# Reading an antibody interface on a bacterial SET domain

The target is a bacterial SET domain-containing protein-lysine N-methyltransferase. Its site combines arginine-bearing strands, several loops and a few helical residues.

Target sequence: MVDPLRVEVRRSPVHGRGVYARCRFRKGAYIGTFEGTETKQDGMHVLWVTDEAGREVGVRGQNLFRFLNHAQDPNAEFWGFDLYAIRNIQPGSEIMIDYGLEWA

Starting antibody Fv: VH: EVQLVQSGAEVKKPGESLKISCKGSGYTFLLYWLGWVRQMPGKGLEWMGIIFLRSGGTRYSPSFQGQVTISADKSITTAYLQWSSLKASDTAMYYCARVLKDEGLDYWGQGTLVTVSS VL: DIVMTQTPLSSPVTLGQPASISCRSSQSLLDDFGFNNLSWLQQRPGQPPRLLIYDADFRFSGVPDRFSGSGAGTDFTLKISRVEAEDVGVYYCMQNLNENLTFGGGTKVEIK

Predicted complex (target, then binder):
Amino acid sequence: MVDPLRVEVRRSPVHGRGVYARCRFRKGAYIGTFEGTETKQDGMHVLWVTDEAGREVGVRGQNLFRFLNHAQDPNAEFWGFDLYAIRNIQPGSEIMIDYGLEWA
Amino acid sequence: EVQLVQSGAEVKKPGESLKISCKGSGYTFLLYWLGWVRQMPGKGLEWMGIIFLRSGGTRYSPSFQGQVTISADKSITTAYLQWSSLKASDTAMYYCARVLKDEGLDYWGQGTLVTVSS
Amino acid sequence: DIVMTQTPLSSPVTLGQPASISCRSSQSLLDDFGFNNLSWLQQRPGQPPRLLIYDADFRFSGVPDRFSGSGAGTDFTLKISRVEAEDVGVYYCMQNLNENLTFGGGTKVEIK
Repeated sequence: MVDPLRVEVRRSPVHGRGVYARCRFRKGAYIGTFEGTETKQDGMHVLWVTDEAGREVGVRGQNLFRFLNHAQDPNAEFWGFDLYAIRNIQPGSEIMIDYGLEWA
Repeated sequence: EVQLVQSGAEVKKPGESLKISCKGSGYTFLLYWLGWVRQMPGKGLEWMGIIFLRSGGTRYSPSFQGQVTISADKSITTAYLQWSSLKASDTAMYYCARVLKDEGLDYWGQGTLVTVSS
Repeated sequence: DIVMTQTPLSSPVTLGQPASISCRSSQSLLDDFGFNNLSWLQQRPGQPPRLLIYDADFRFSGVPDRFSGSGAGTDFTLKISRVEAEDVGVYYCMQNLNENLTFGGGTKVEIK
């Protein structure tokens, strides 16, 4: 679930589409849940998550979290399919993750 | 700055094998995808296929499925396009391009001219 | 496959005058998030293609503002407000709605 009052998608000349905060998120705050259709094939918008049993689960994103961009020093992190702030995020700031931590 | 540097021009005969390269620099290679585009002499652009650099998975345009092999060597940030047996009809310019998930093909290599003639 | 049809095939233009290029797709390029997955590429003579516009109307970094894109769904337009000598080349539309990208046939812009 993604709340459009709290996050939105914007375009940029450098990053393409990205996810931006519309409100403040304090460190540790739940931001939303990545949702979509399970798949075994990689693709442009597929998030891979290792479950508690060590299985790789791929989900082709169907909500706006499919547009999350990478940062080497991210401000958010997935725990499973749930996204959390790992530092304070100001309104208007891009929400970014480390693809190597969650999508490797 | 983002750069894609391709291997040099090739002159080959029908039936020979060939592997051309595209080396990425100035960005984190594995976080993006890389595609190949053919341009036959005097013609337009044709999509050949993509490699998903994180997984190594490939997806080919139907016209090129089984005709070429797309691969990569992650350790040297290089992608490859390969033919096992060239045909005269493979004479073309071949471009690699970086795929950004929603922008399409944002940075392009300089091209590799492949000439196949007897 | 999504078929991309460009018109005209050739657009001879007097320096300083506008040029307009049309692209039509065989199916809608509008996604569930409100973005039109249509890009415009420029290929100058002897050079690789370069990205001008993505999402139908968003200029890529470093692209002059004389280039503008418009349209939605299946009908798209690239405009050059005042053609300069450096704008000579072939322009392609391209869809990226899915991983099987397709290109228009190209429109040659040349100075008459």

All structures and outcomes here are computed predictions, and none is a laboratory measurement. Binder residues carry H: or L: for the heavy or light chain, while target residues have no prefix. Numbering is sequential along each chain. Each design is built on and compared with the reference, the best design so far.

## Around Arg17 and Phe67

Problem: Is H:F52L + H:D102I + L:N37T expected to increase affinity?

Solution: No; a large decrease is expected. In the reference, H:Phe52 rests against Asp42 and Gly43, H:Asp102 meets Arg17 and Phe67, and L:Asn37 hydrogen-bonds to Arg17. The variant cannot be placed reliably on the target, so its contacts offer no explanation.

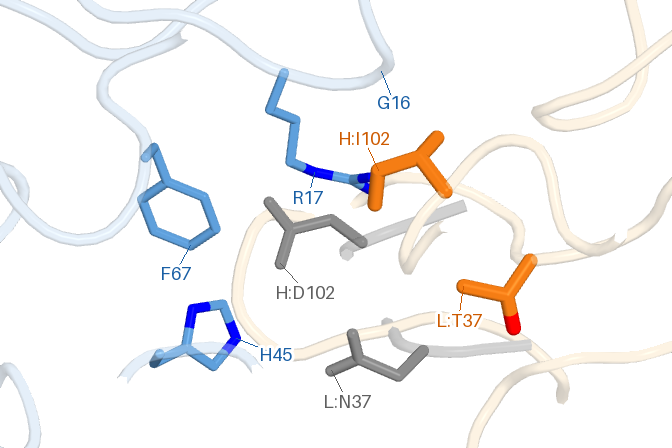
H:D102I and L:N37T near Arg17 and Phe67, with old side chains gray, new ones orange and target residues blue. Here and below, any dashes link polar atoms that lie close in one sampled model; only those that persist from model to model count as bonds in the text.

Problem: Give a verdict on H:I50A + H:D102Q + L:F35W: tighter, looser or the same?

Solution: Much looser, by prediction. Originally H:Ile50 grazes Met44, H:Asp102 meets Arg17 and Phe67, and L:Phe35 covers Val9, Arg11 and Arg17. The new binding geometry is again uncertain, and no single edit can be blamed.

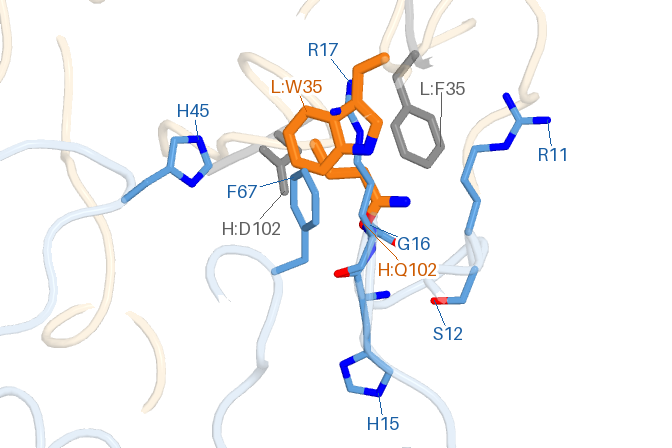
H:D102Q and L:F35W, overlaid on the reference pose, near Arg11, Arg17 and Phe67.

Problem: Does H:Y32E + H:E103Y + L:N37D outperform the reference?

Solution: Yes, it is predicted to, and it becomes the reference. In CDR-L1, L:Asp37 turns a hydrogen bond with Arg17 into a salt bridge, joining L:Asp31 and L:Asp55 around that positive charge. H:Glu32 reaches Tyr99, where the old tyrosine had no lasting contact, while H:Tyr103 gives up a hydrogen bond to the Gly16 backbone. The charge pairing plausibly helps, but the three edits share the credit.

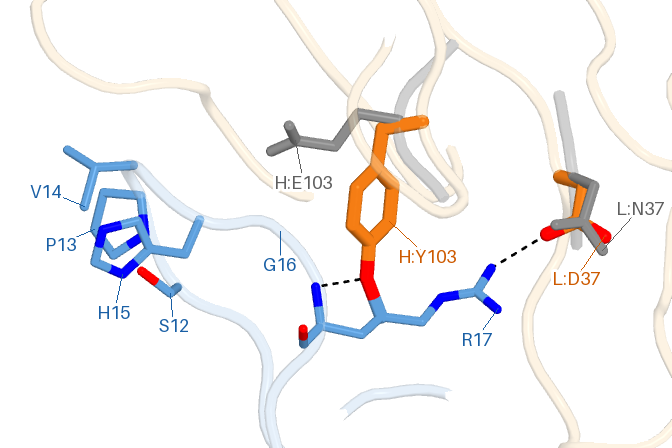
H:E103Y and L:N37D beside the target stretch from Ser12 to Arg17.

## The His70, Pro13 and Asp42 loops

Problem: Is H:T28D + H:G104L an upgrade?

Solution: Yes, a predicted upgrade, and both edits carry forward. In CDR-H1, H:Thr28 only leans on Gln72, whereas aspartate hydrogen-bonds to both His70 and Gln72, as suits a carboxylate facing two donors. H:Leu104 brushes Gly16, where glycine had no stable contact. The new bonds look the likelier cause, though neither edit is tested alone.

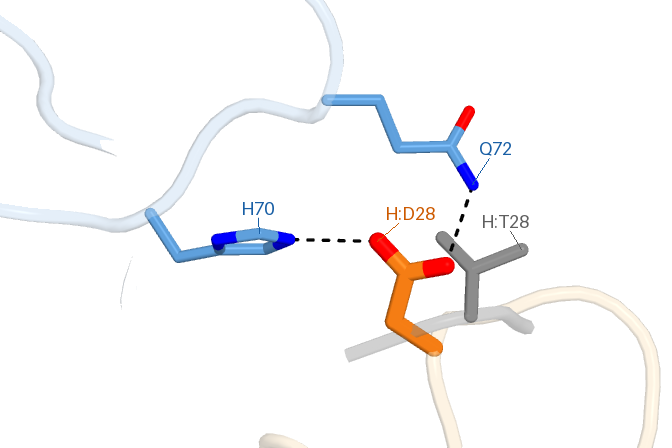
H:T28D with His70 and Gln72.

Problem: Any binding penalty from H:D102S + L:F58Y?

Solution: None is predicted, and no bonus either, so the reference stays. H:Ser102 loses aspartate's hydrogen bond to His45 and only skims Phe67. L:Tyr58 keeps the ring's contacts with Arg11, Ser12 and Pro13 and adds a hydrogen bond to the Arg11 backbone. The effects may cancel, or both may be small.

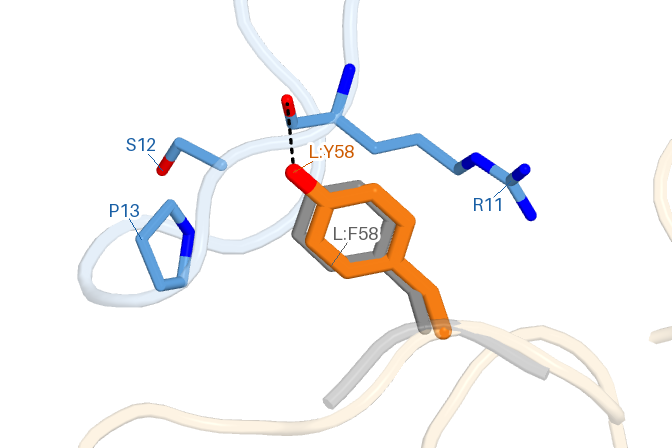
L:F58Y with Arg11, Ser12 and Pro13.

Problem: How is binding affected by H:G57A?

Solution: Positively, in the prediction, making this the new reference. Alanine lightly touches Asp42, where glycine had no steady partner, and H:Phe52 loses contact with Met44. These contacts hardly explain the gain; perhaps alanine stiffens CDR-H2.

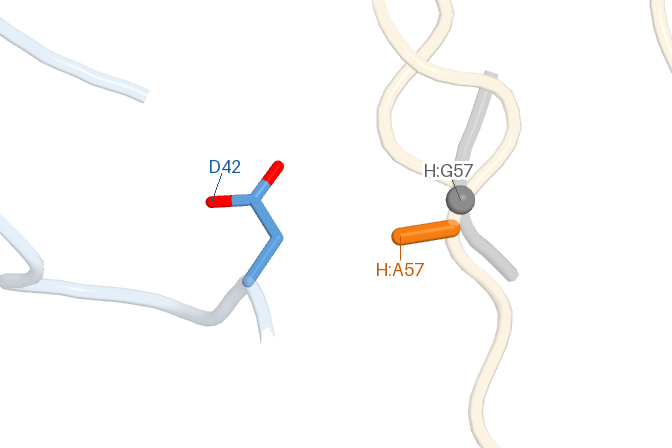
H:G57A beside Asp42.

Problem: Is L:F60A expected to increase affinity?

Solution: No; essentially no change is expected, and the edit is not kept. L:Phe60 lies against Pro13 and Val14, while alanine scarcely reaches Pro13. This ring's contacts appear dispensable.

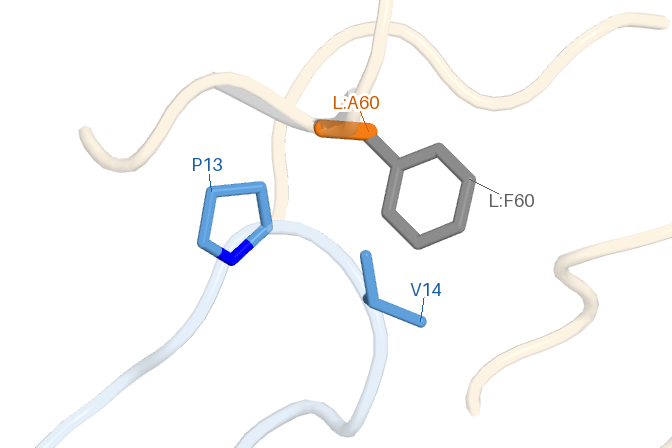
L:F60A with Pro13 and Val14.

## CDR-H3 and the light-chain loops

Problem: Is binding tighter, looser or the same with H:Y103L + H:L104A + L:F33Y?

Solution: Far looser, as modelled. H:Leu103 keeps the Met44 contact that tyrosine makes in the current reference, and H:Ala104 loses a faint touch on Gly16. L:Tyr33 stays on Arg66 and Phe67 but trades Asn63 for Leu64. Elsewhere, H:Asp28 loses both hydrogen bonds. The modest local changes do not account for so large a drop, and the binder may have shifted.

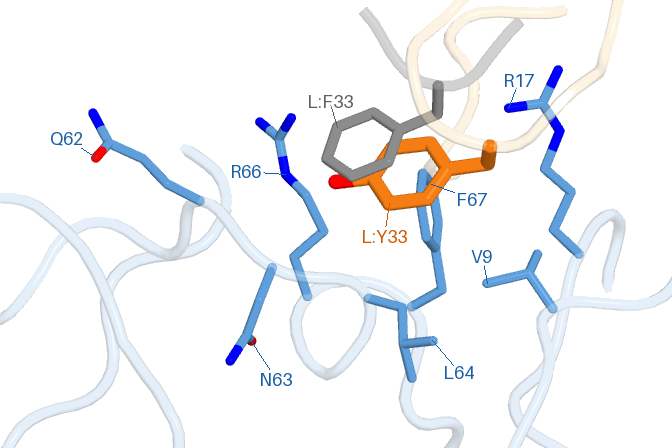
L:F33Y near Asn63, Leu64, Arg66 and Phe67.

Problem: Does H:L100M + L:D55S + L:F58W outperform the reference?

Solution: No; it is predicted to underperform. H:Met100 meets His15 more fully than leucine, but L:Ser55 forfeits a salt bridge to Arg17. L:Trp58 holds Arg11 while leaving Ser12 and Pro13 for Arg10 and Arg17. The H:Asp28 bonds also disappear. Lost charge pairing is one plausible contributor.

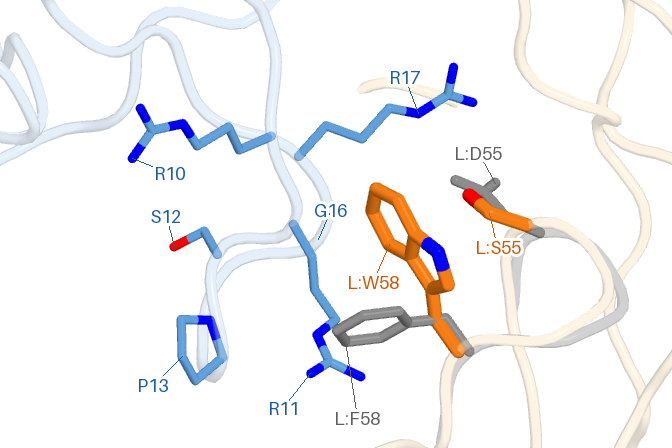
L:F58W and L:D55S near Arg10, Arg11, Pro13 and Arg17.

Problem: Is H:D102N + L:D37E + L:F58Y an upgrade?

Solution: No, a steep predicted downgrade. H:Asn102 keeps Phe67 but loses the His45 hydrogen bond, L:Glu37 still pairs with Arg17, and L:Tyr58 now contacts only Arg11. H:Asp28 again loses its bonds. Since L:F58Y is tolerated alongside a neutral H:Ser102, suspicion falls on the longer acid at L:37, though asparagine or the combination could be responsible.

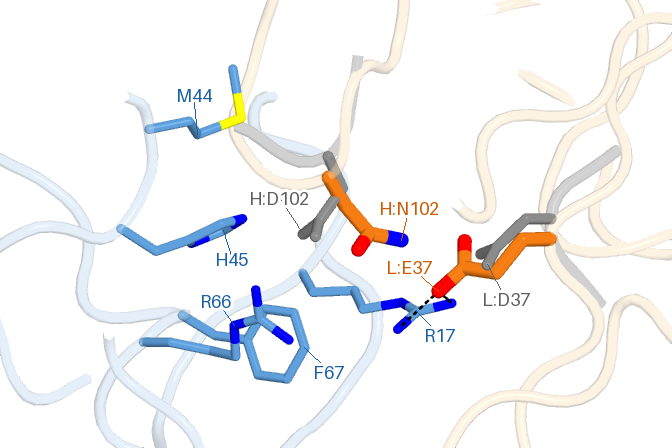
H:D102N and L:D37E near Arg17, His45 and Phe67.

## From Asp42 and Met44 across to Arg11

Problem: Any binding penalty from H:S55D + L:D57I + L:S61M?

Solution: Yes, a large computed penalty. H:Ser55 hydrogen-bonds to Asp42, whereas aspartate puts two negative charges together. L:Ile57 abandons the salt bridge to Arg11, and L:Met61 loses serine's packing and backbone hydrogen bond with Pro13. The H:Asp28 bonds go too. Any of these could hurt.

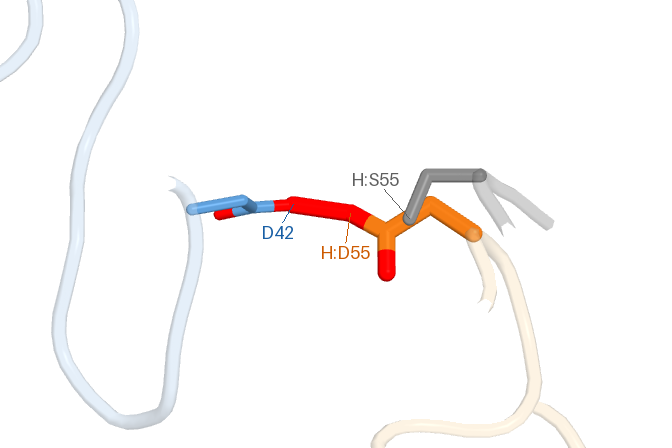
H:S55D beside Asp42.

Problem: How is binding affected by H:Y103G?

Solution: Negatively, as modelled. The tyrosine sits against Met44, which glycine hardly reaches. Its neighbours rearrange as well: H:Lys101 loses a hydrogen bond to the His15 backbone, and H:Asp102 exchanges its His45 bond for one to the Arg17 backbone. A side chain here probably supports both packing and the shape of CDR-H3.

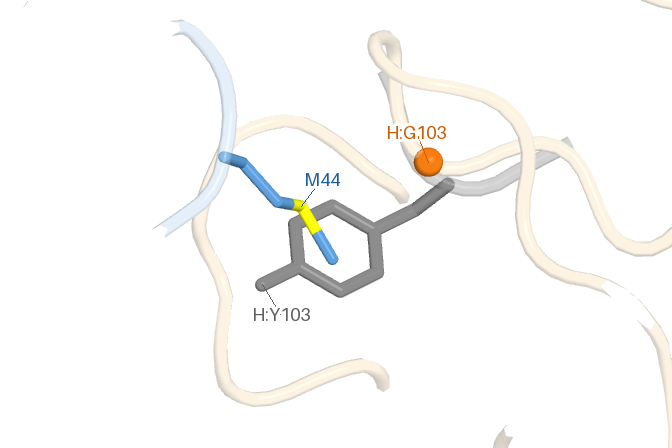
H:Y103G beside Met44.

Problem: Is H:R54N + L:F35Q expected to increase affinity?

Solution: No; a decrease is expected. H:Arg54 hydrogen-bonds to the Gly100 backbone, while the shorter asparagine rests on Ala104. L:Gln35 gains a hydrogen bond to Arg11 and still meets Arg17, but loses phenylalanine's contact with Val9. Reduced reach or reduced hydrophobic cover could explain the result.

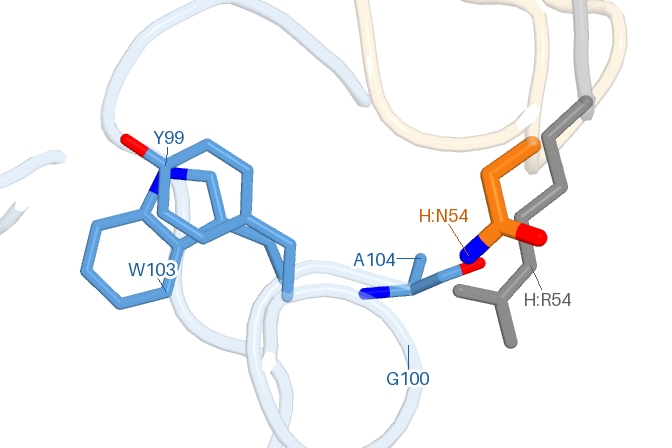
H:R54N near Tyr99, Gly100, Trp103 and Ala104.

Problem: What is the verdict on H:D102W: tighter, looser or the same?

Solution: Much looser, by prediction. Tryptophan touches Gly16, Arg17 and Phe67 but lacks the His45 hydrogen bond. The serine design also lacks that bond and holds level, so bulk is the likelier trouble.

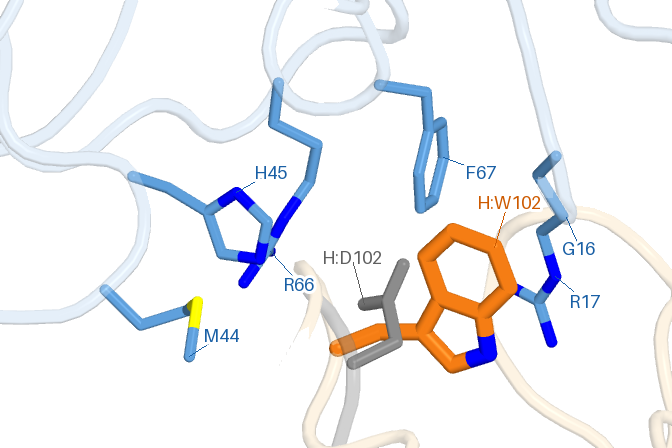
H:D102W among Gly16, Arg17, His45 and Phe67.

Problem: Does L:D57N outperform the reference?

Solution: No; its predicted binding is weaker. The salt bridge to Arg11 becomes a hydrogen bond, and elsewhere H:Asp28 lets go of Gln72. Asparagine is almost the same size as aspartate, which suggests that the charge itself matters.

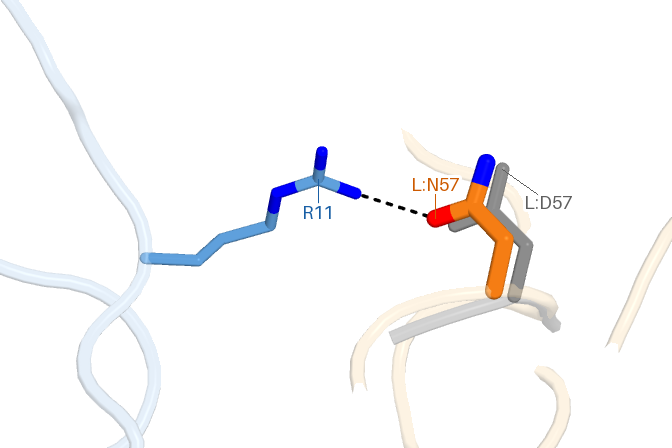
L:D57N beside Arg11.

## The whole interface

The best design is the one completed by H:G57A, which also carries H:T28D + H:Y32E + H:E103Y + H:G104L + L:N37D. It is predicted to bind far better than the start, with moderate confidence in the modelled interface.

Its sequence: VH: EVQLVQSGAEVKKPGESLKISCKGSGYDFLLEWLGWVRQMPGKGLEWMGIIFLRSGATRYSPSFQGQVTISADKSITTAYLQWSSLKASDTAMYYCARVLKDYLLDYWGQGTLVTVSS VL: DIVMTQTPLSSPVTLGQPASISCRSSQSLLDDFGFNDLSWLQQRPGQPPRLLIYDADFRFSGVPDRFSGSGAGTDFTLKISRVEAEDVGVYYCMQNLNENLTFGGGTKVEIK

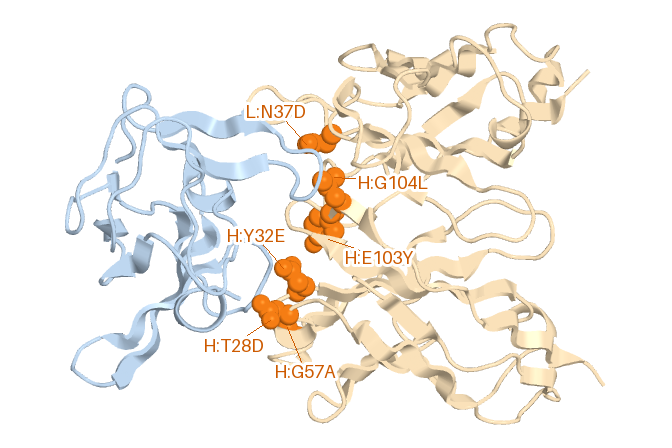
The final complex, with the target pale blue, the binder pale orange and side chains that differ from the start as orange spheres.

The predictions favor short acidic side chains facing the target's strand arginines: L:Asp31, L:Asp37 and L:Asp55 around Arg17, and L:Asp57 at Arg11. Only the last is tested alone. H:Asp28 adds hydrogen bonds to His70 and Gln72, which vanish in several poorer designs.

Around these, the favored design places aromatic rings: L:Phe33 on Arg66 and Phe67, L:Phe35 on Val9 and the strand arginines, L:Phe58 along Arg11 to Pro13, and H:Tyr103 on Met44. It keeps a small residue at H:102, alanine at H:57, a neutral hydrogen-bond donor at H:55 and arginine's reach at H:54.

The predictions argue against bulk at H:102, glycine at H:103 and loss of charge at L:57. Less certainly, because those edits come in groups, they also disfavor an acid facing Asp42, a longer acid at L:37 and a neutral residue at L:55.